A lone histidine, the only one in the chain, sat among the acidic and hydrophobic residues of this site on a putative pre-16S rRNA nuclease from the Parcubacteria group. Nothing here was measured: the structures and the effects on binding were all computed.

Target: MEDSSIKTYLGIDWGGKRIGLAIGDSSTKIASPYKTVGDINDVLSEIEYEEIDVVVIGKPLKMADVYSDLDKDYIAFVRELEERVDVPIKKIDERLSSKHADSLPGDKKTKANRDEIAAMLILQDFFDGAETDEPLF

Starting 77-residue minibinder: MRRRRRRRRRILLFLRRILKRIKLRIQDILKKILNKLIKKYKFSPEIIREKKQYQRYLLQFIIYRLWRILDRIFRNQ

The binder met the target through two helices. Each step was made on the parent, meaning the best design up to that point, and only improvements were carried forward.

Step 1 was Y57->L, at a helix 2 tyrosine that rested against that histidine, target H100. Taken alone, the variant was predicted to bind about as tightly as the parent. Leucine still reached H100, so this contact apparently did not require a ring.

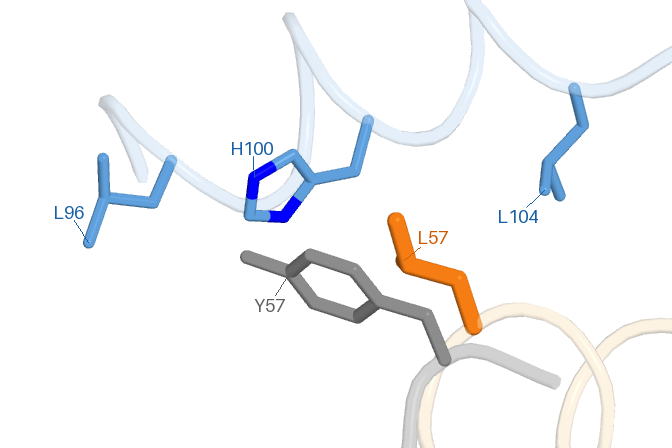
Y57->L near target L96, H100 and L104, with the old side chain gray, the new one orange and target residues blue. Dashes in these pictures mark polar contacts in a single prediction; the text goes by what most predictions agree on, which may be fewer bonds.

Step 2 combined Q60->K and Y64->F in helix 2. Q60 had touched target L121 and Q124 and hydrogen-bonded to D125 and D128, while Y64 lay against target P33, I117 and M120. In predicted binding, the result was a large loss. Both replacements kept their packing, and K60 paired with target D125 as binder R56 lost that salt bridge. The two cations may have competed, but neither substitution was tested separately.

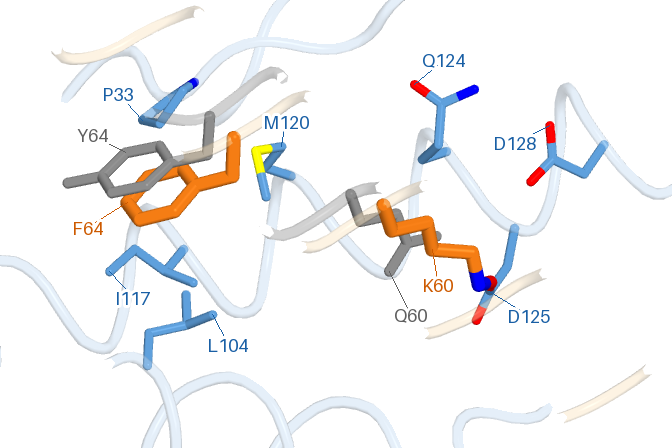
Q60->K and Y64->F with target P33, I117, M120, Q124, D125 and D128.

Step 3 paired F61->I with R68->Q, also in helix 2. F61 had covered target L104 and P105, and R68 had a salt bridge to target D107. Binding-wise, the modelled variant was essentially unchanged. I61 met target H100 and L104, while Q68 only grazed P105. Another bulky hydrophobe could seemingly stand in for the phenylalanine.

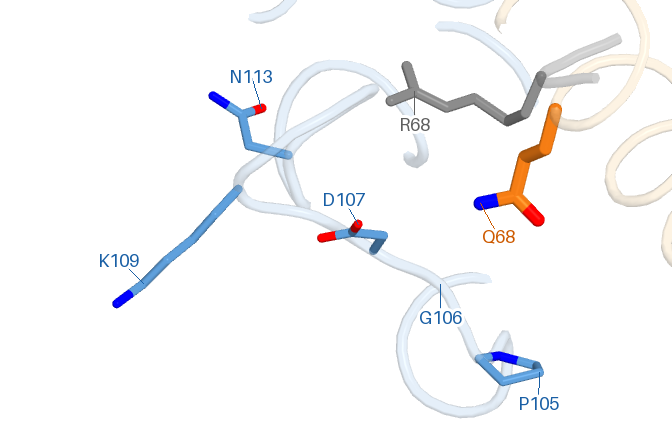
R68->Q beside target P105, G106 and D107.

Step 4, R9->A, removed a helix 1 arginine that formed salt bridges with target E50 and E51 and hydrogen bonds to the backbone of Y49 and E50. Edited this way, the binder was expected to bind far less strongly. No reliable pose emerged, plausibly because alanine offered this acidic patch neither charge nor side-chain hydrogen bonds.

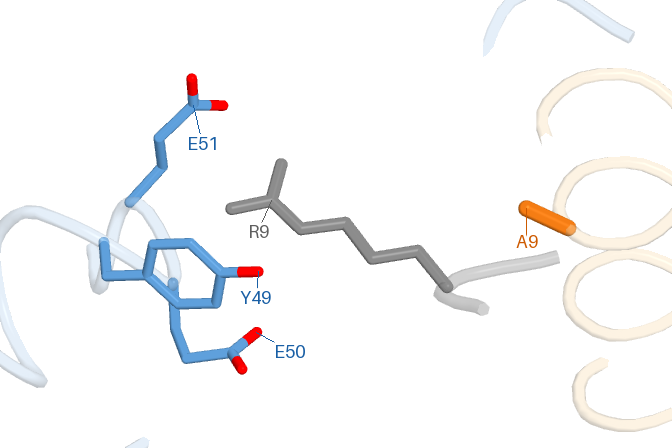
R9->A overlaid on the parent's pose, with target Y49, E50 and E51.

Step 5 was R56->Y, at the helix 2 arginine that bridged target D125 and D128. Taken alone, the variant was predicted to hold the target about as tightly as the parent. Tyrosine hydrogen-bonded to both aspartates and leaned on D128, so a neutral side chain could apparently serve here.

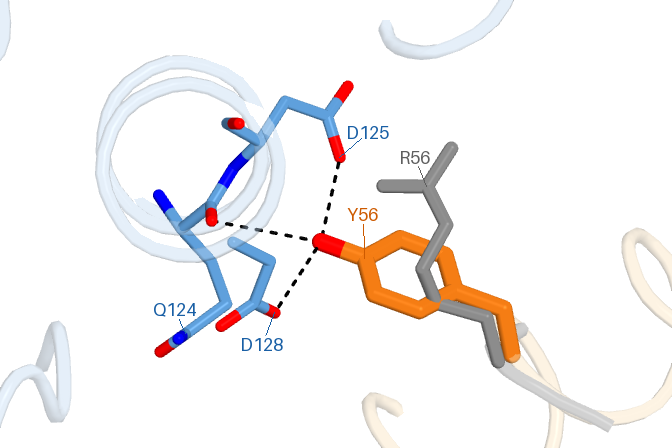
R56->Y with target Q124, D125 and D128.

Step 6 was R5->M in helix 1, where the arginine had leaned on target Y49, hydrogen-bonded to its backbone and paired with E51. In computed binding, the result was a loss relative to the parent. Methionine found no lasting contact, suggesting that length alone could not replace the charged tip.

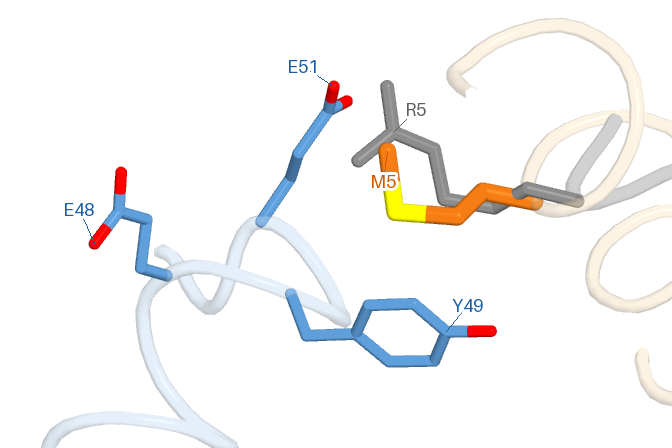
R5->M near target E48, Y49 and E51.

Step 7, R8->V, replaced a helix 1 arginine that formed a salt bridge with target E50. Binding-wise, the modelled variant was severely impaired. It could not be placed on the target with confidence. The missing charge was a likely cause, and valine's poor fit to helices may have added to it.

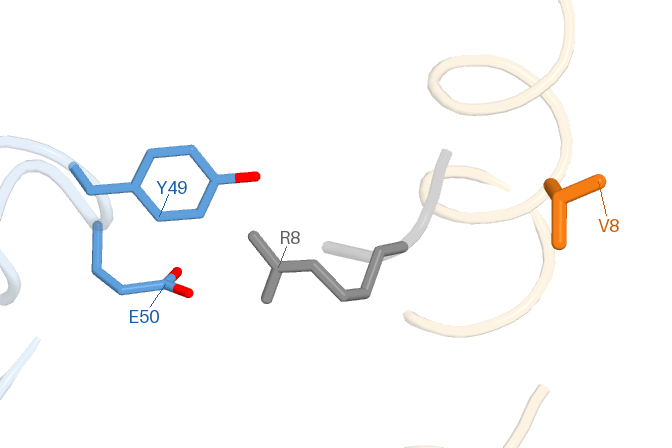
R8->V overlaid on the parent's pose, with target Y49 and E50.

Step 8 combined L13->A and Y57->H. L13, in helix 1, had only brushed target I6, D25, S27 and T28, while Y57 rested on target H100. With both substitutions, the binder was expected to bind less strongly. H57 kept its partner and added a backbone hydrogen bond, but A13 made no persistent contact, and the salt bridges from binder R8 to target E50 and binder K20 to target E131 disappeared. Helix 1 may have loosened, though the blame could not be assigned to either change.

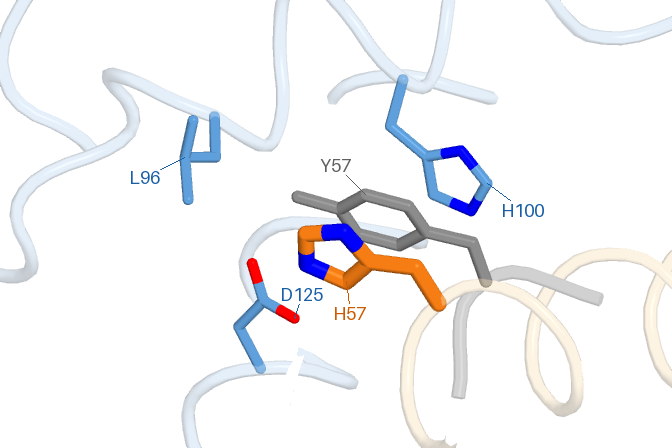
Y57->H with target L96, H100 and D125.

Step 9 paired R16->V with Y57->E. R16, in helix 1, had lain across target G24, T28 and I30 and paired with D25, and Y57 again started on target H100. The variant was predicted to bind far less tightly than the parent. It adopted a different pose, with V16 on target T28 and I30 and E57 on target H100 and L121. Losing the D25 salt bridge or bringing a carboxylate toward an acidic surface could each have been responsible.

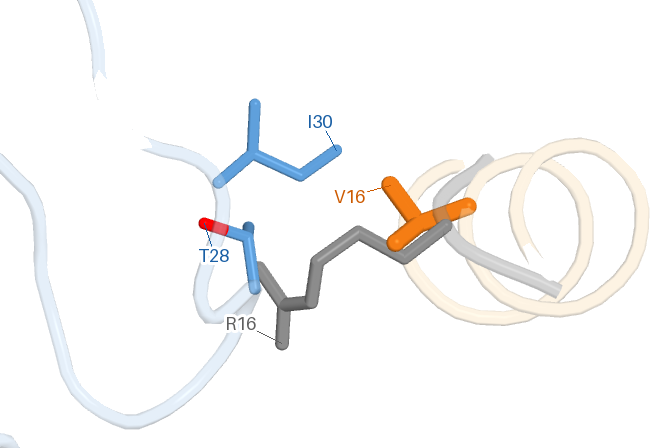
R16->V with target T28 and I30, the parent overlaid on the new pose.

Step 10 combined R56->W and L59->I in helix 2. R56 had paired with target D125 and D128, whereas L59 had no regular partner. In predicted binding, the result was a gain, and this variant became the parent. W56 spread over target L121, Q124, D125 and D128 and hydrogen-bonded to D128, while I59 stayed off the target. Binder R17 and K52 picked up target T28 and F137, respectively, although binder Q60 and K20 gave up some contacts. The indole's broad face and NH donor offered a plausible explanation, but the tryptophan was never tested alone.

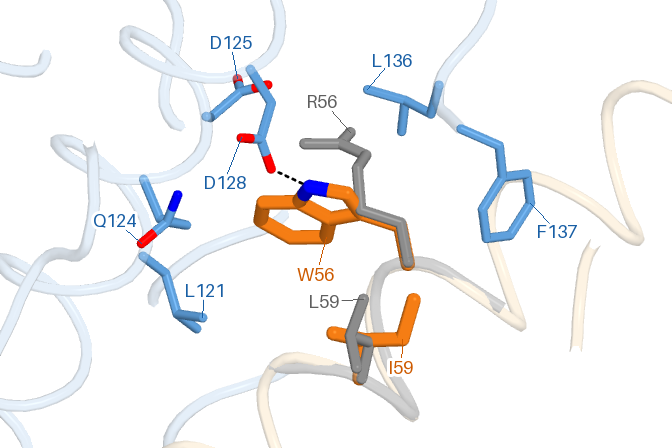
R56->W and L59->I with target L121, Q124, D125, D128, L136 and F137.

Step 11 was R65->K, at a helix 2 position that skimmed the target loop at P105, G106 and D107. Binding-wise, the modelled variant was much the same as the parent. Lysine still grazed P105 and G106, as might be expected of a conservative swap at the rim.

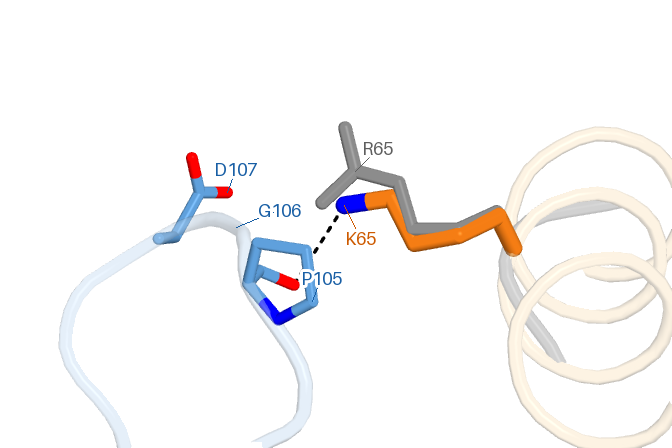
R65->K beside target P105, G106 and D107.

Step 12 joined R9->K to W67->V. In this parent R9 touched and paired with target E51, and W67, in helix 2, covered target S32 and P33. So edited, the binder was expected to bind less strongly. K9 kept the salt bridge without the packing, V67 still reached both partners, and binder R17 let go of target T28. Both smaller side chains probably buried less surface, and either could have caused the drop.

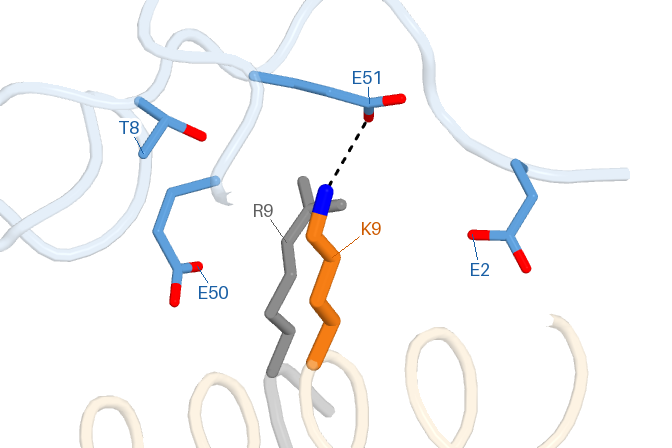
R9->K with target E2, T8, E50 and E51.

Step 13, R68->E, reversed the charge of the arginine paired with target D107. Taken alone, the variant was predicted to bind about as tightly as the parent. Glutamate made only glancing contact with target K111. Together with step 3, this suggested that the D107 salt bridge contributed little.

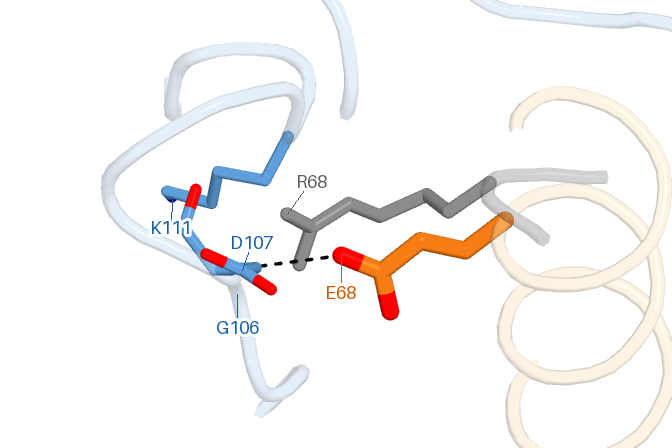
R68->E near target G106, D107 and K111.

Step 14 was L12->R, at a helix 1 leucine with no sustained target contact. In computed binding, the result was a gain over the parent, and the substitution was carried forward. R12 formed a salt bridge with target E50, while binder L19 lost touch with target I30. The longer, cationic side chain probably put an idle position within reach of the acidic patch.

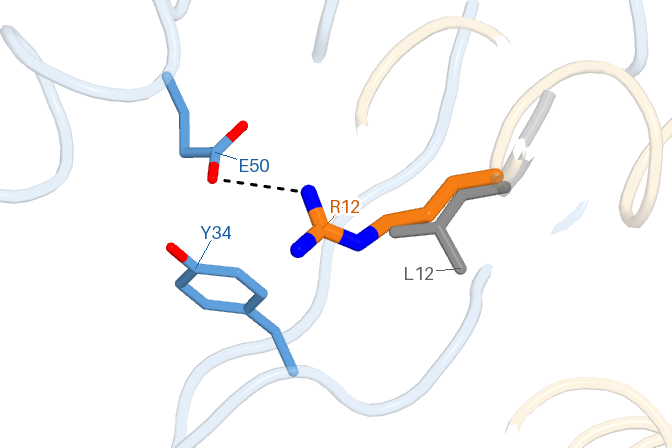
L12->R with target Y34 and E50.

Step 15 was Q27->D, further along helix 1, where glutamine just brushed target F137. Binding-wise, the modelled variant was badly impaired, and no dependable pose was found. So faint a contact did not explain this; repulsion from the acidic target or aspartate's low helix propensity might.

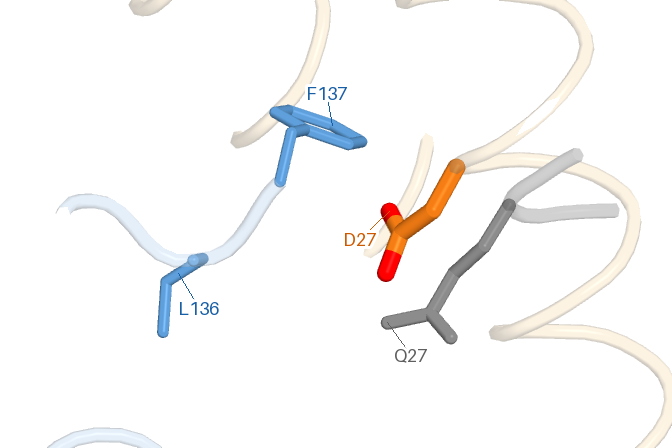
Q27->D overlaid on the parent's pose, with target L136 and F137.

Step 16, F61->G, replaced the ring lying on target L104 and P105. With this substitution, the binder was expected to bind far less strongly. Its position on the target became uncertain. Unlike the isoleucine of step 3, glycine left nothing to cover that loop, and it may also have destabilized helix 2.

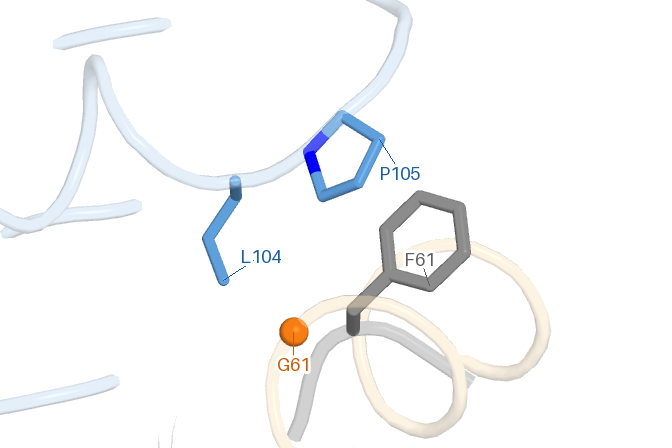
F61->G overlaid on the parent's pose, with target L104 and P105.

Step 17 was Q55->M, at a helix 2 glutamine resting against target F137. On its own, the variant was predicted to bind roughly as tightly as the parent. Methionine did not hold that contact, which therefore seemed dispensable.

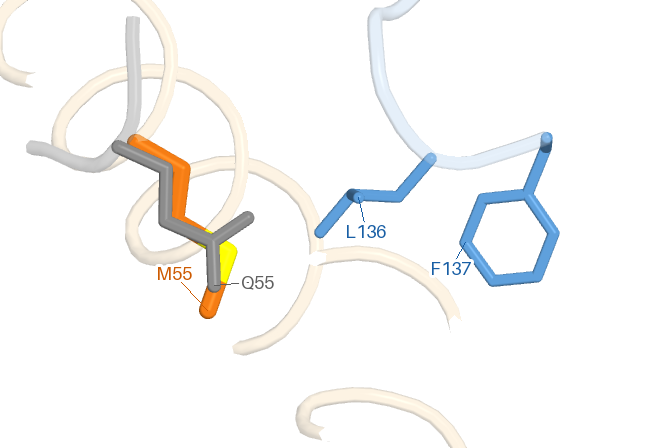
Q55->M near target L136 and F137.

Step 18, K42->G, changed a binder loop residue with no stable target partner. In predicted binding, the result was parity with the parent. Glycine made no contact either, though binder R9 gained a hydrogen bond to the backbone of target E50. The position was presumably too remote to matter much.

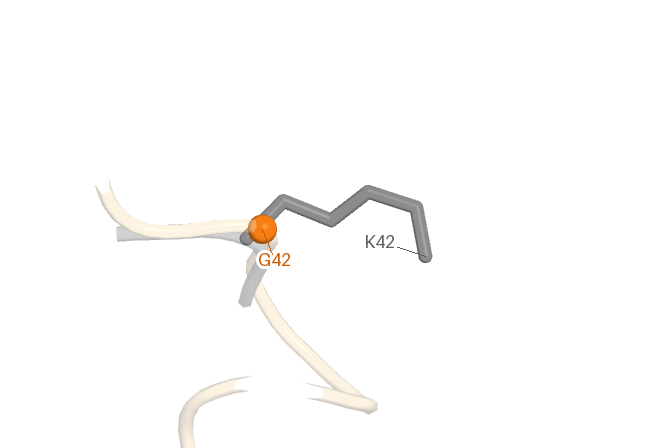
K42->G, with no target residue close enough to draw.

The best design overall was the step 14 variant, which carried L12->R, R56->W and L59->I. It had a confidently modelled interface and was predicted to bind better than the starting binder.

Final design: MRRRRRRRRRIRLFLRRILKRIKLRIQDILKKILNKLIKKYKFSPEIIREKKQYQWYLIQFIIYRLWRILDRIFRNQ

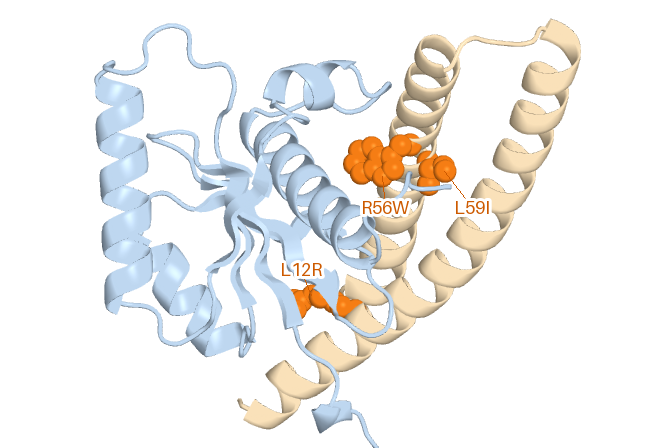
The final complex, with the target pale blue, the binder pale orange and the side chains from L12->R, R56->W and L59->I as orange spheres.

On helix 1, the predictions favored arginines at positions 5, 8, 9 and 12, facing target Y49, E50 and E51. They also favored keeping R16 against target D25, with binder K20 and K23 lying over target I30, although R16 was only changed in a pair and those lysines never were.

On helix 2, they favored bulk: a large aromatic able to donate a hydrogen bond at 56 (tryptophan, tested alongside I59) and a substantial hydrophobe at 61 for target L104 and P105. Binder Q60, Y64 and W67, like L13 on helix 1, looked best left alone, though that evidence came from paired substitutions. Positions 42, 55, 65 and 68 tolerated what was tried, and 57 accepted leucine. The things to avoid, by these predictions, were stripping positive charge from helix 1, putting aspartate at 27 and removing the side chain at 61.